Substitutions in a minibinder against a GrpB family protein

The target is a GrpB family protein from Actinomycetes.

Target sequence: MSLEVVAWSPDWAVRFEEVAEVLRGAVADIPGARVEHVGSTSVPGLAAKPILDIDVIVEREHVPEAVGALERVGYVHRGDLGVADREAFHAPDTAPRRHVYVCVAGTMNVRNHLAVRDVLRRDEGLREAYADVKRALADDPAMDMDVYLAGKSAVVQEVLRASGEFTDDELLAIHRLNDPSA

Starting binder sequence: GKLYLNKYVEKDEYGDDVIVIELYLENENGEIELVQKAIIDLDDPYDFGIRVYIILQNVIKQLEKKQ

Predicted complex (target, then binder):
């Protein structure tokens, strides 16, 4: 496995706003639609792959309309790719490289994306711990996939707890699923 | 039925490594069927357990709809 990360760049925030202007225009007539910068590129000071992650968040009844809106501005709908309440898209260009999703408001996907972003934006210690996990893989491409996933899960579980957005029962269920033994 | 999780690395359309998750269900006859496949980017902000949780909820909902 290989993961190449680079130092966080303020250019990513600029590129996000340029992409978001187009997406916001496309969904302007959809009540309550939001366009959010998520993922590691949305966190100043966090080394990341230079690929933006962008959620177009809508109410469930508006998903078909949002899909159509993104298609009208050149995105190719890829379906949910096995992850419910999230529709993936192939962007019309790589300037910048980006993953764009239409997501249902209030669902686990959106709650996770926003919680992780918001905690890592405010908590330097957790941000550095997460960056260390990614650097460990970048420095050791022969690392076992399960070792990487366990290290990442340990940090992200603390991030989710710090968010206050998840119940103890939810956190326990997620923790149990991080155990690969079956 | 028993659930089986398989995971492995492959290249995405950009040549970047991704993790593929496959869930299989063993039916009453002992036959193993793929019921869900999902792809996780290595720099995915999701916890692995959250991704599995979401996939399992969808499989449960689909099984309930078949009744």
């Amino acid at each position: 496995m290989s993961l190449e990360v680079v130092a966080w760049s303020p250019d990513w925030a600029v590129r996000f706003e340029e992409v978001a202007e187009v997406l916001r225009g496309a969904v302007a007539d959809i009540p309550g639609a939001r366009v959010e910068h998520v993922g590691s590129t949305s966190v100043p000071g966090l080394a990341a792959k230079p690929i933006l992650d962008i959620d177009v968040i809508v109410e469930r009844e508006h998903v078909p309309e949002a899909v159509g809106a993104l298609e009208r501005v050149g995105y190719v709908h890829r379906g949910d790719l096995g992850v419910a309440d999230r529709e993936a898209f192939h962007a019309p260009d790589t300037a910048p490289r980006r993953h764009v999703y239409v997501c249902v408001a209030g669902t686990m996907n959106v709650r996770n994306h926003l919680a992780v972003r918001d905690v890592l934006r405010r908590d330097e210690g957790l941000r550095e711990a997460y960056a260390d996990v990614k650097r460990a893989l970048a420095d050791d491409p022969a690392m076992d996939m399960d070792v990487y996933l366990a290290g990442k899960s340990a940090v992200v579980q603390e991030v989710l707890r710090a968010s206050g957005e998840f119940t103890d029962d939810e956190l326990l269920a997620i923790h149990r699923l991080n155990d690969p033994s079956a | 039925g028993k659930l089986y999780l398989n995971k492995y690395v492959e290249k995405d359309e950009y040549g970047d490594d991704v993790i593929v998750i496959e869930l299989y269900l063993e039916n009453e006859n002992g036959e193993i069927e793929l019921v869900q496949k999902a792809i996780i980017d290595l720099d995915d902000p999701y916890d692995f357990g959250i991704r599995v949780y979401i996939i399992l909820q969808n499989v449960i909902k689909q099984l309930e709809k078949k009744q």

All structures and binding effects here are computed predictions, and experiments might show something different.

The first variant makes K7->Y, Y46->N and N58->E in the binder. Originally, K7 forms a salt bridge with target D146, Y46 hydrogen bonds to target H113, and N58 rests on target A84. The combination is predicted to be strongly unfavorable. No reliable pose emerges, perhaps because two polar anchors go at once. The starting design remains the parent, the best design so far, from which the next variant is made.

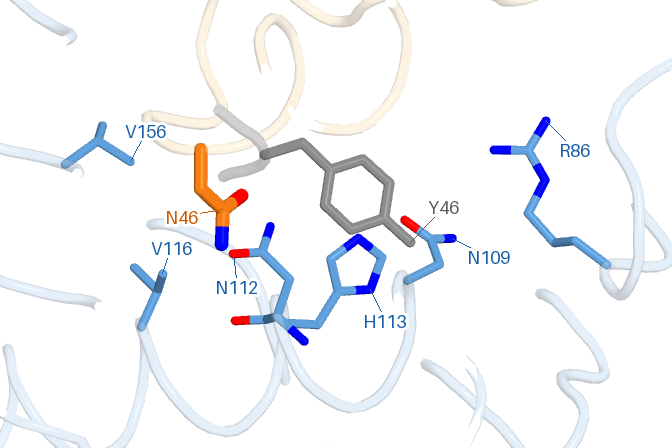
Binder Y46->N near target N112 and H113, with the old side chain gray, the new one orange and target residues blue. Only one of the repeated predictions is pictured each time, with dashes for its possible hydrogen bonds; the text follows the consensus of the predictions, so the two can differ.

Next come V9->G, P45->D and I54->L, replacing residues that touch target M1, G39 and the M108/N109 pair, respectively. Our model estimates that they boost binding, and this variant becomes the parent. In the binder's loop, D45 hydrogen bonds to target S40 and Y130, while L54 in its helix reaches target V83 and A84. A carboxylate accepts hydrogen bonds that a proline ring cannot, which may explain part of the gain.

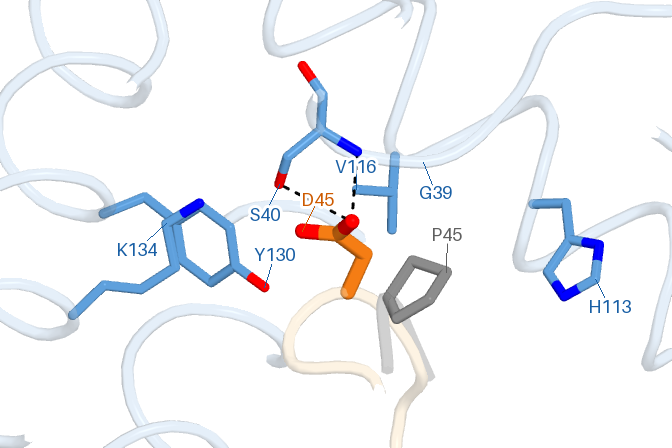
Binder P45->D beside target G39, S40 and Y130.

D45->A, D47->I and N58->V replace side chains that hydrogen bond to the target at S40 and Y130, at Q157 and N178, and at D80 and G82. This variant is expected to bind far more weakly than the parent. It cannot be placed with confidence, plausibly because so many polar contacts disappear together.

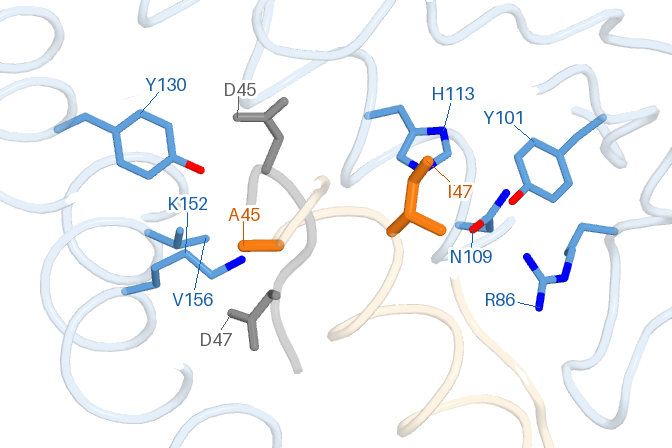
Binder D45->A and D47->I, laid onto the parent's pose, near target Y130, K152 and V156.

K37->G and I55->Q alter residues that only graze target G82, while I50->S alters one nestled against target M108, N112, F166 and I174. The predicted effect is highly unfavorable. Binder S50 and Q55 hydrogen bond to target N112 and G82, but these bonds probably cannot repay the lost hydrophobic packing. Glycine may also loosen the binder's third strand.

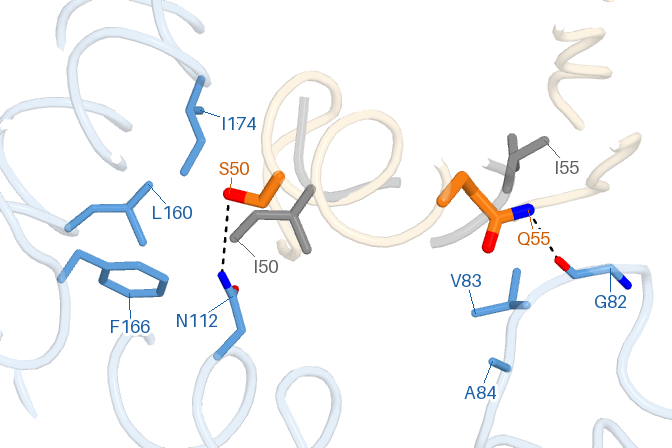
Binder I50->S and I55->Q with target G82, N112, F166 and I174.

D41->P, R51->M and N58->D change hydrogen bond partners of the target's H99 and Y101, N109 and H113, and D80 and G82, in that order. Our model estimates that binding hardly changes. Binder P41 lies against target H99 and Y101, M51 meets target V83 and N109, and D58 makes no lasting contact. New packing may offset the missing bonds. The parent is kept.

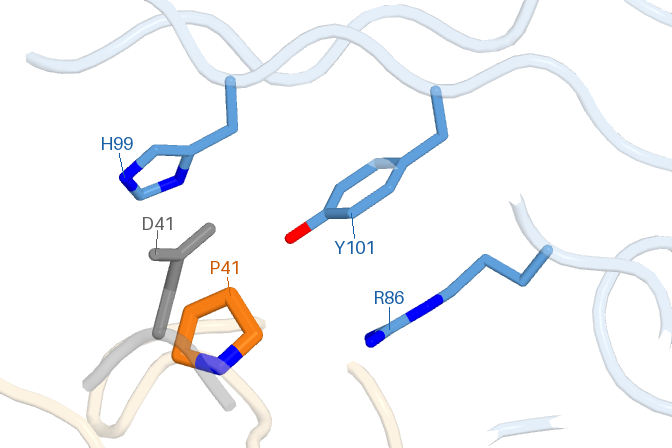
Binder D41->P beside target R86, H99 and Y101.

D43->E and I55->N change residues with only marginal contacts, and R51->P removes the hydrogen bond donor to target N109 and H113. Binding is expected to be much weaker than the parent's, and no dependable pose results. Since methionine is tolerated at binder position 51, distortion of the helix by proline is a likelier cause than loss of arginine.

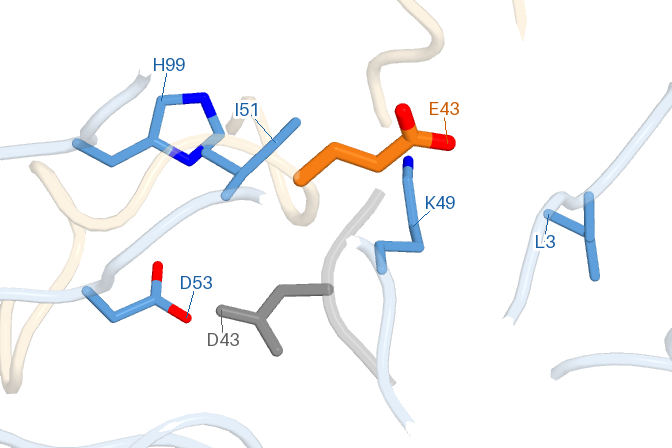
Binder D43->E, laid onto the parent's pose, near target K49, D53 and H99.

D41->P returns with D45->A and I55->V. The old aspartates bond to target H99 and Y101 and to target S40 and Y130, while the isoleucine brushes target V83. The set is predicted to be unfavorable. Binder P41 still touches target H99 and V55 stays peripheral, but A45 makes no hydrogen bonds. Because D41->P appears earlier in a neutral variant, suspicion falls on the alanine.

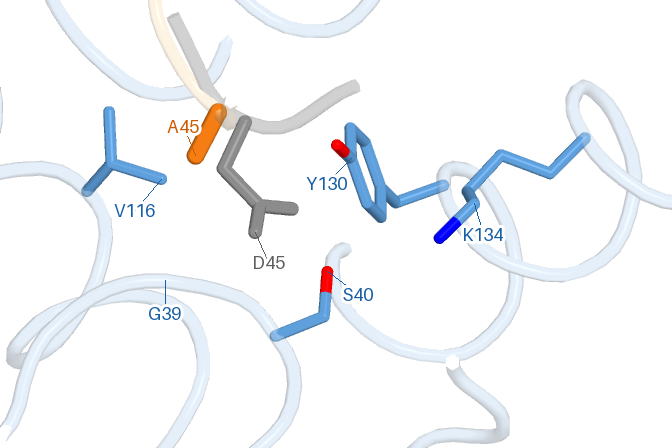
Binder D45->A near target S40, Y130 and K134.

I50->F, R51->E and Y53->F all lie in the binder's helix, where I50 occupies the patch around target F166, R51 bonds to target N109 and H113, and Y53 touches target M108. Our model estimates essentially no change in binding, so the parent stays. Binder F50 adds contact with target N109, F53 moves onto target E170, A173 and I174, and E51 nearly disengages. Gains and losses may cancel.

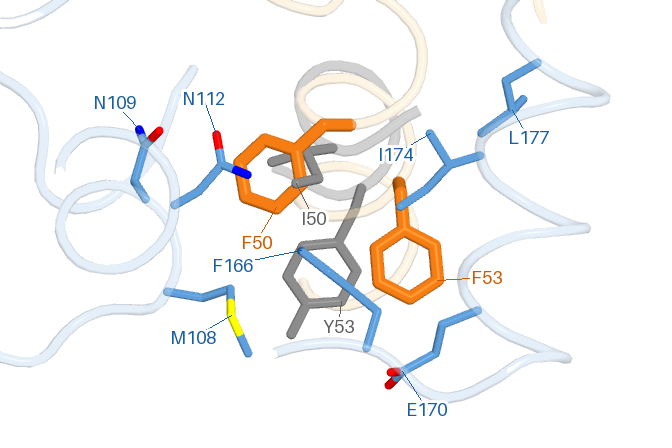
Binder I50->F and Y53->F with target M108, F166, E170 and I174.

I50->F is next combined with L42->F and Y46->V. Binder I50 sits in the same patch, L42 touches target M1 and Y148, and Y46 bonds to target H113. This variant is expected to bind more strongly than the parent, and replaces it. Binder F42 additionally reaches target M145, V46 rests on target Y148 with its backbone bonded to target K152, and F50 keeps the isoleucine's partners. A better seated loop, with D44 now against target A48, may explain the gain, though no substitution is isolated.

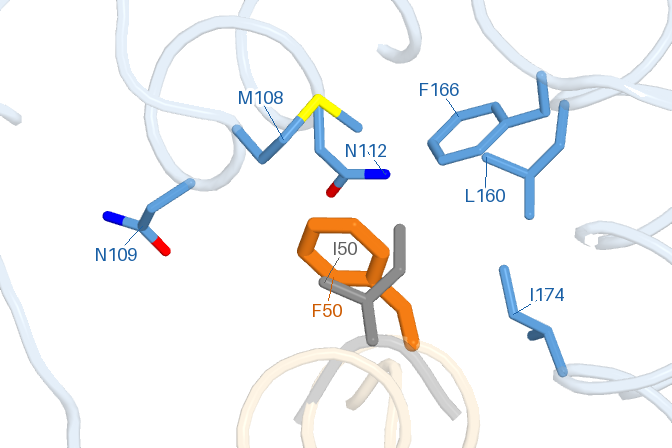
Binder I50->F among target M108, N112, F166 and I174.

A38->L, I40->V and F50->Y follow. In the third strand, A38 touches target G82 and I40 skims target V83 and R86, while F50 fills the hydrophobic patch. The prediction is strongly unfavorable. Binder L38 adds target V83, but V40 has no stable partner and Y50 loses target M108. The hydroxyl may suit this largely nonpolar site poorly, although the strand changes could also matter.

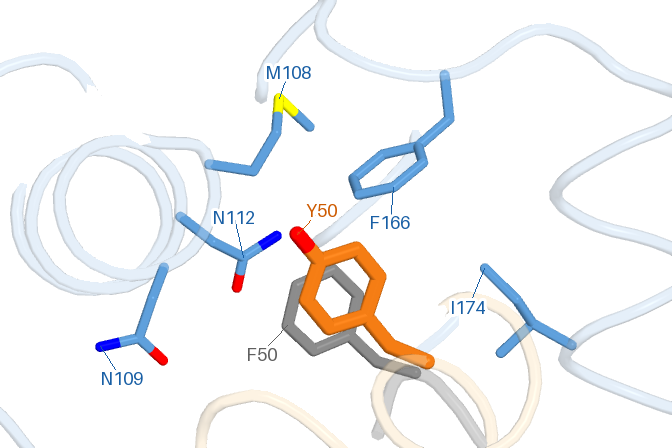
Binder F50->Y among target M108, F166 and I174.

D12->Q, D44->L and V46->L remove salt bridges from D12 to target R78 and from D44 to target K134, and enlarge the residue on target Y148. Our model estimates that they greatly diminish binding. Without a trustworthy pose the cause is uncertain, but leucine seems a poor replacement for an aspartate lying against target K49 and K134.

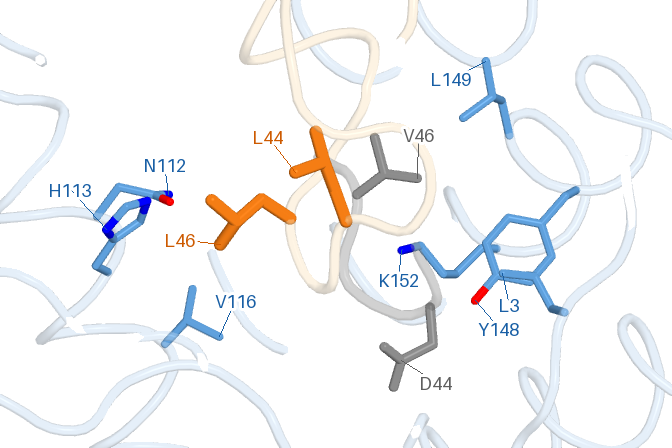
Binder D44->L and V46->L, laid onto the parent's pose, near target H113, Y148 and K152.

V46->E, F50->I and L54->R change the residues on target Y148, the F166 patch and M108, respectively. Weaker binding than the parent's is expected. Binder E46 leaves target Y148 for a salt bridge with target R86, I50 misses target M108 and F166, and R54 keeps target M108. The new charge pair apparently fails to make up for lost packing and loosened contacts at binder D44.

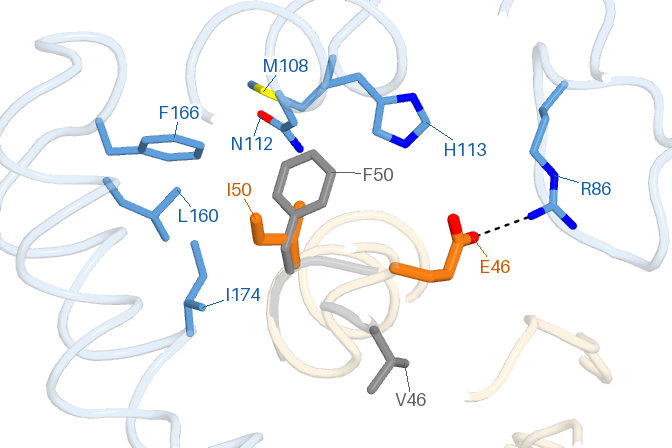
Binder F50->I and V46->E with target R86, N112, L160 and I174.

K7->E, E13->Q and D44->L each replace a salt bridge partner, of target D146, R78 and K134 in turn. Their computed effect is very unfavorable. The binder shifts, its E7 faces the like charge of target D146, Q13 disengages, and L44 moves toward target V38 and Y101. Binder D45 also loses target S40, suggesting that these charge pairs help position the loop.

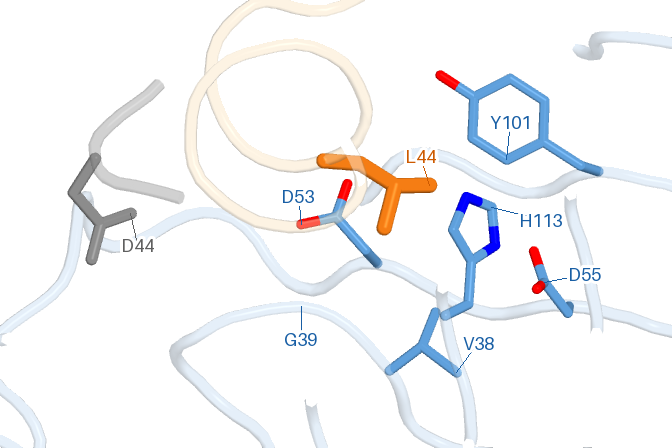
Binder D44->L, with the parent laid onto the new pose, near target V38, D53, Y101 and H113.

F42->R, Y53->R and I55->A come next. Binder F42 touches target M1, M145 and Y148, Y53 covers target E170, A173 and I174, and I55 scarcely reaches target G82. Our model estimates that binding stays about level, and the parent is retained. In a shifted pose, R42 keeps target Y148 and bonds through its backbone to that residue and target K152, while R53 and A55 make little contact. Neither aromatic ring appears essential.

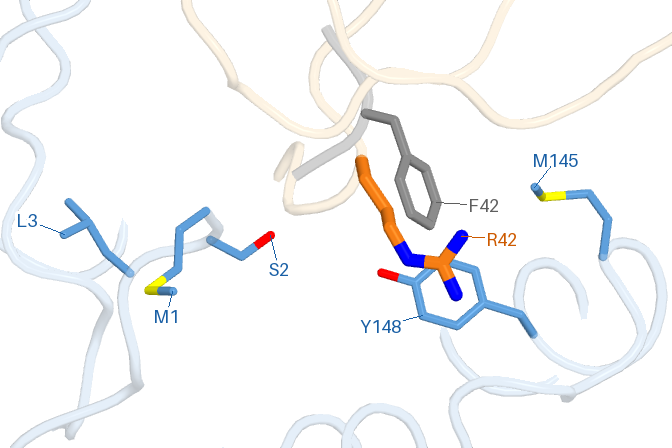
Binder F42->R near target M1, M145 and Y148.

Y14->M, D17->L and Y53->W replace residues lying on the target's R78 and H90, its M1, and its helix around I174. The variant is expected to bind much more weakly than the parent. Binder M14 keeps only target H90, L17 makes little contact, and W53 spreads onto target M108 and L177. Binder D44 loses contacts with target A48 and K49, so the damage may be partly indirect.

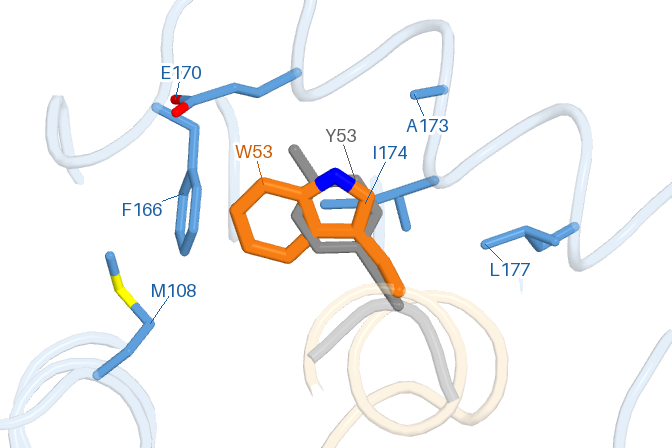
Binder Y53->W against target M108, E170, I174 and L177.

A38->V, I39->A and R51->M alter a contact with target G82, a residue whose backbone bonds to target L81 and R86, and a hydrogen bond donor to target N109. The predicted effect is unfavorable. Binder V38 gains target V83 and A39 keeps its backbone bonds, but M51 loses target N109 and E13 loses its salt bridge. As R51->M is tolerated in an earlier variant, the contacts offer no clear explanation.

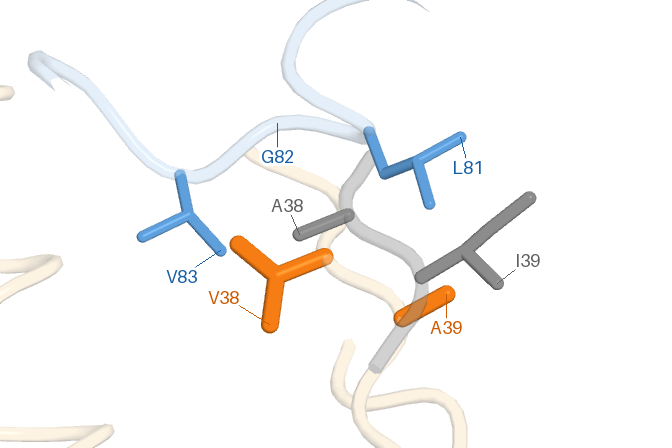
Binder I39->A and A38->V beside target L81, G82 and V83.

Q36->E, V46->Y and F50->Y change a hydrogen bond donor to target G82 and the residues on target Y148 and F166. Our model estimates sharply diminished binding. Binder E36 loses that bond, Y46 turns to target H113, and Y50 keeps its packing while bonding to the backbone of target M108. Binder D44 again loses contacts, so a rearranged loop may matter more than the hydroxyl at position 50.

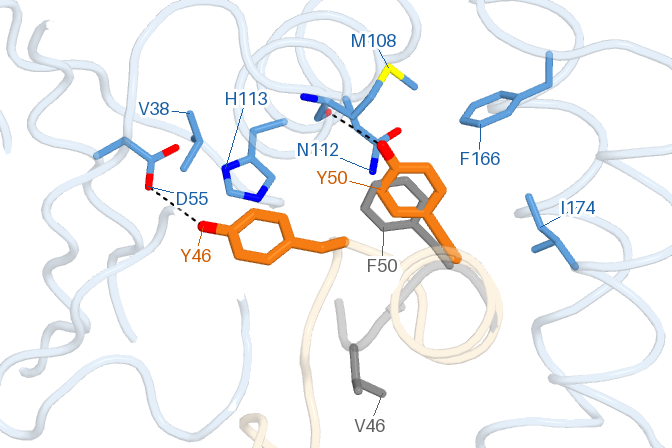
Binder F50->Y and V46->Y with target M108, H113 and F166.

D45->P, V46->F and L54->I replace the aspartate held by target S40, Y130 and K134, the valine on target Y148, and the leucine on target M108. The variant is expected to bind more weakly than the parent. Binder P45 touches target G39, D53 and H113 without hydrogen bonding, F46 moves to the target helix bearing N112, and I54 keeps target M108. Loss of the loop's polar anchoring is a likely cause.

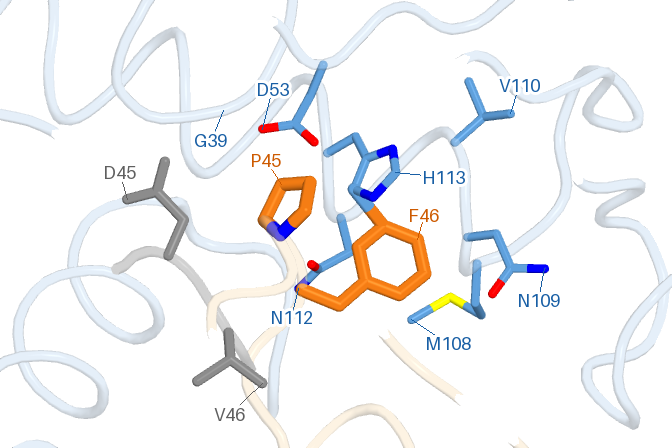
Binder D45->P and V46->F, with the parent laid onto the new pose, near target G39, D53, N112 and H113.

The best design overall carries V9->G, L42->F, P45->D, Y46->V, I50->F and I54->L. It is predicted to bind far better than the start, with a confidently modelled interface.

Final binder sequence: GKLYLNKYGEKDEYGDDVIVIELYLENENGEIELVQKAIIDFDDDVDFGFRVYLILQNVIKQLEKKQ

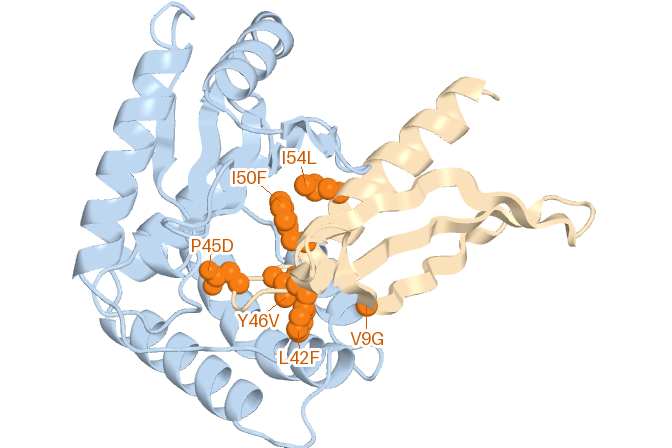
The final complex, with the target pale blue, the binder pale orange and side chains that differ from the start as orange spheres.

The predictions favor a binder loop with aspartates at 44 and 45, facing the target's S40, K49, Y130 and K134, followed by a compact valine at 46 against target Y148. In the binder's helix, they favor hydrophobic residues, with phenylalanine at 50 on target M108, F166 and I174 and leucine at 54 alongside. The best design also keeps salt bridges from binder K7 to target D146 and from binder D12 and E13 to target R78, and pairs the backbone of binder I39 with target L81.

Binder positions 41, 42, 53 and 55 appear to allow some variation. The predictions argue against nonpolar residues at 44 or 45, larger residues at 46, serine or tyrosine at 50, proline at 51, and an acid at 7. Since every variant changes three residues together, each preference is an inference from combinations.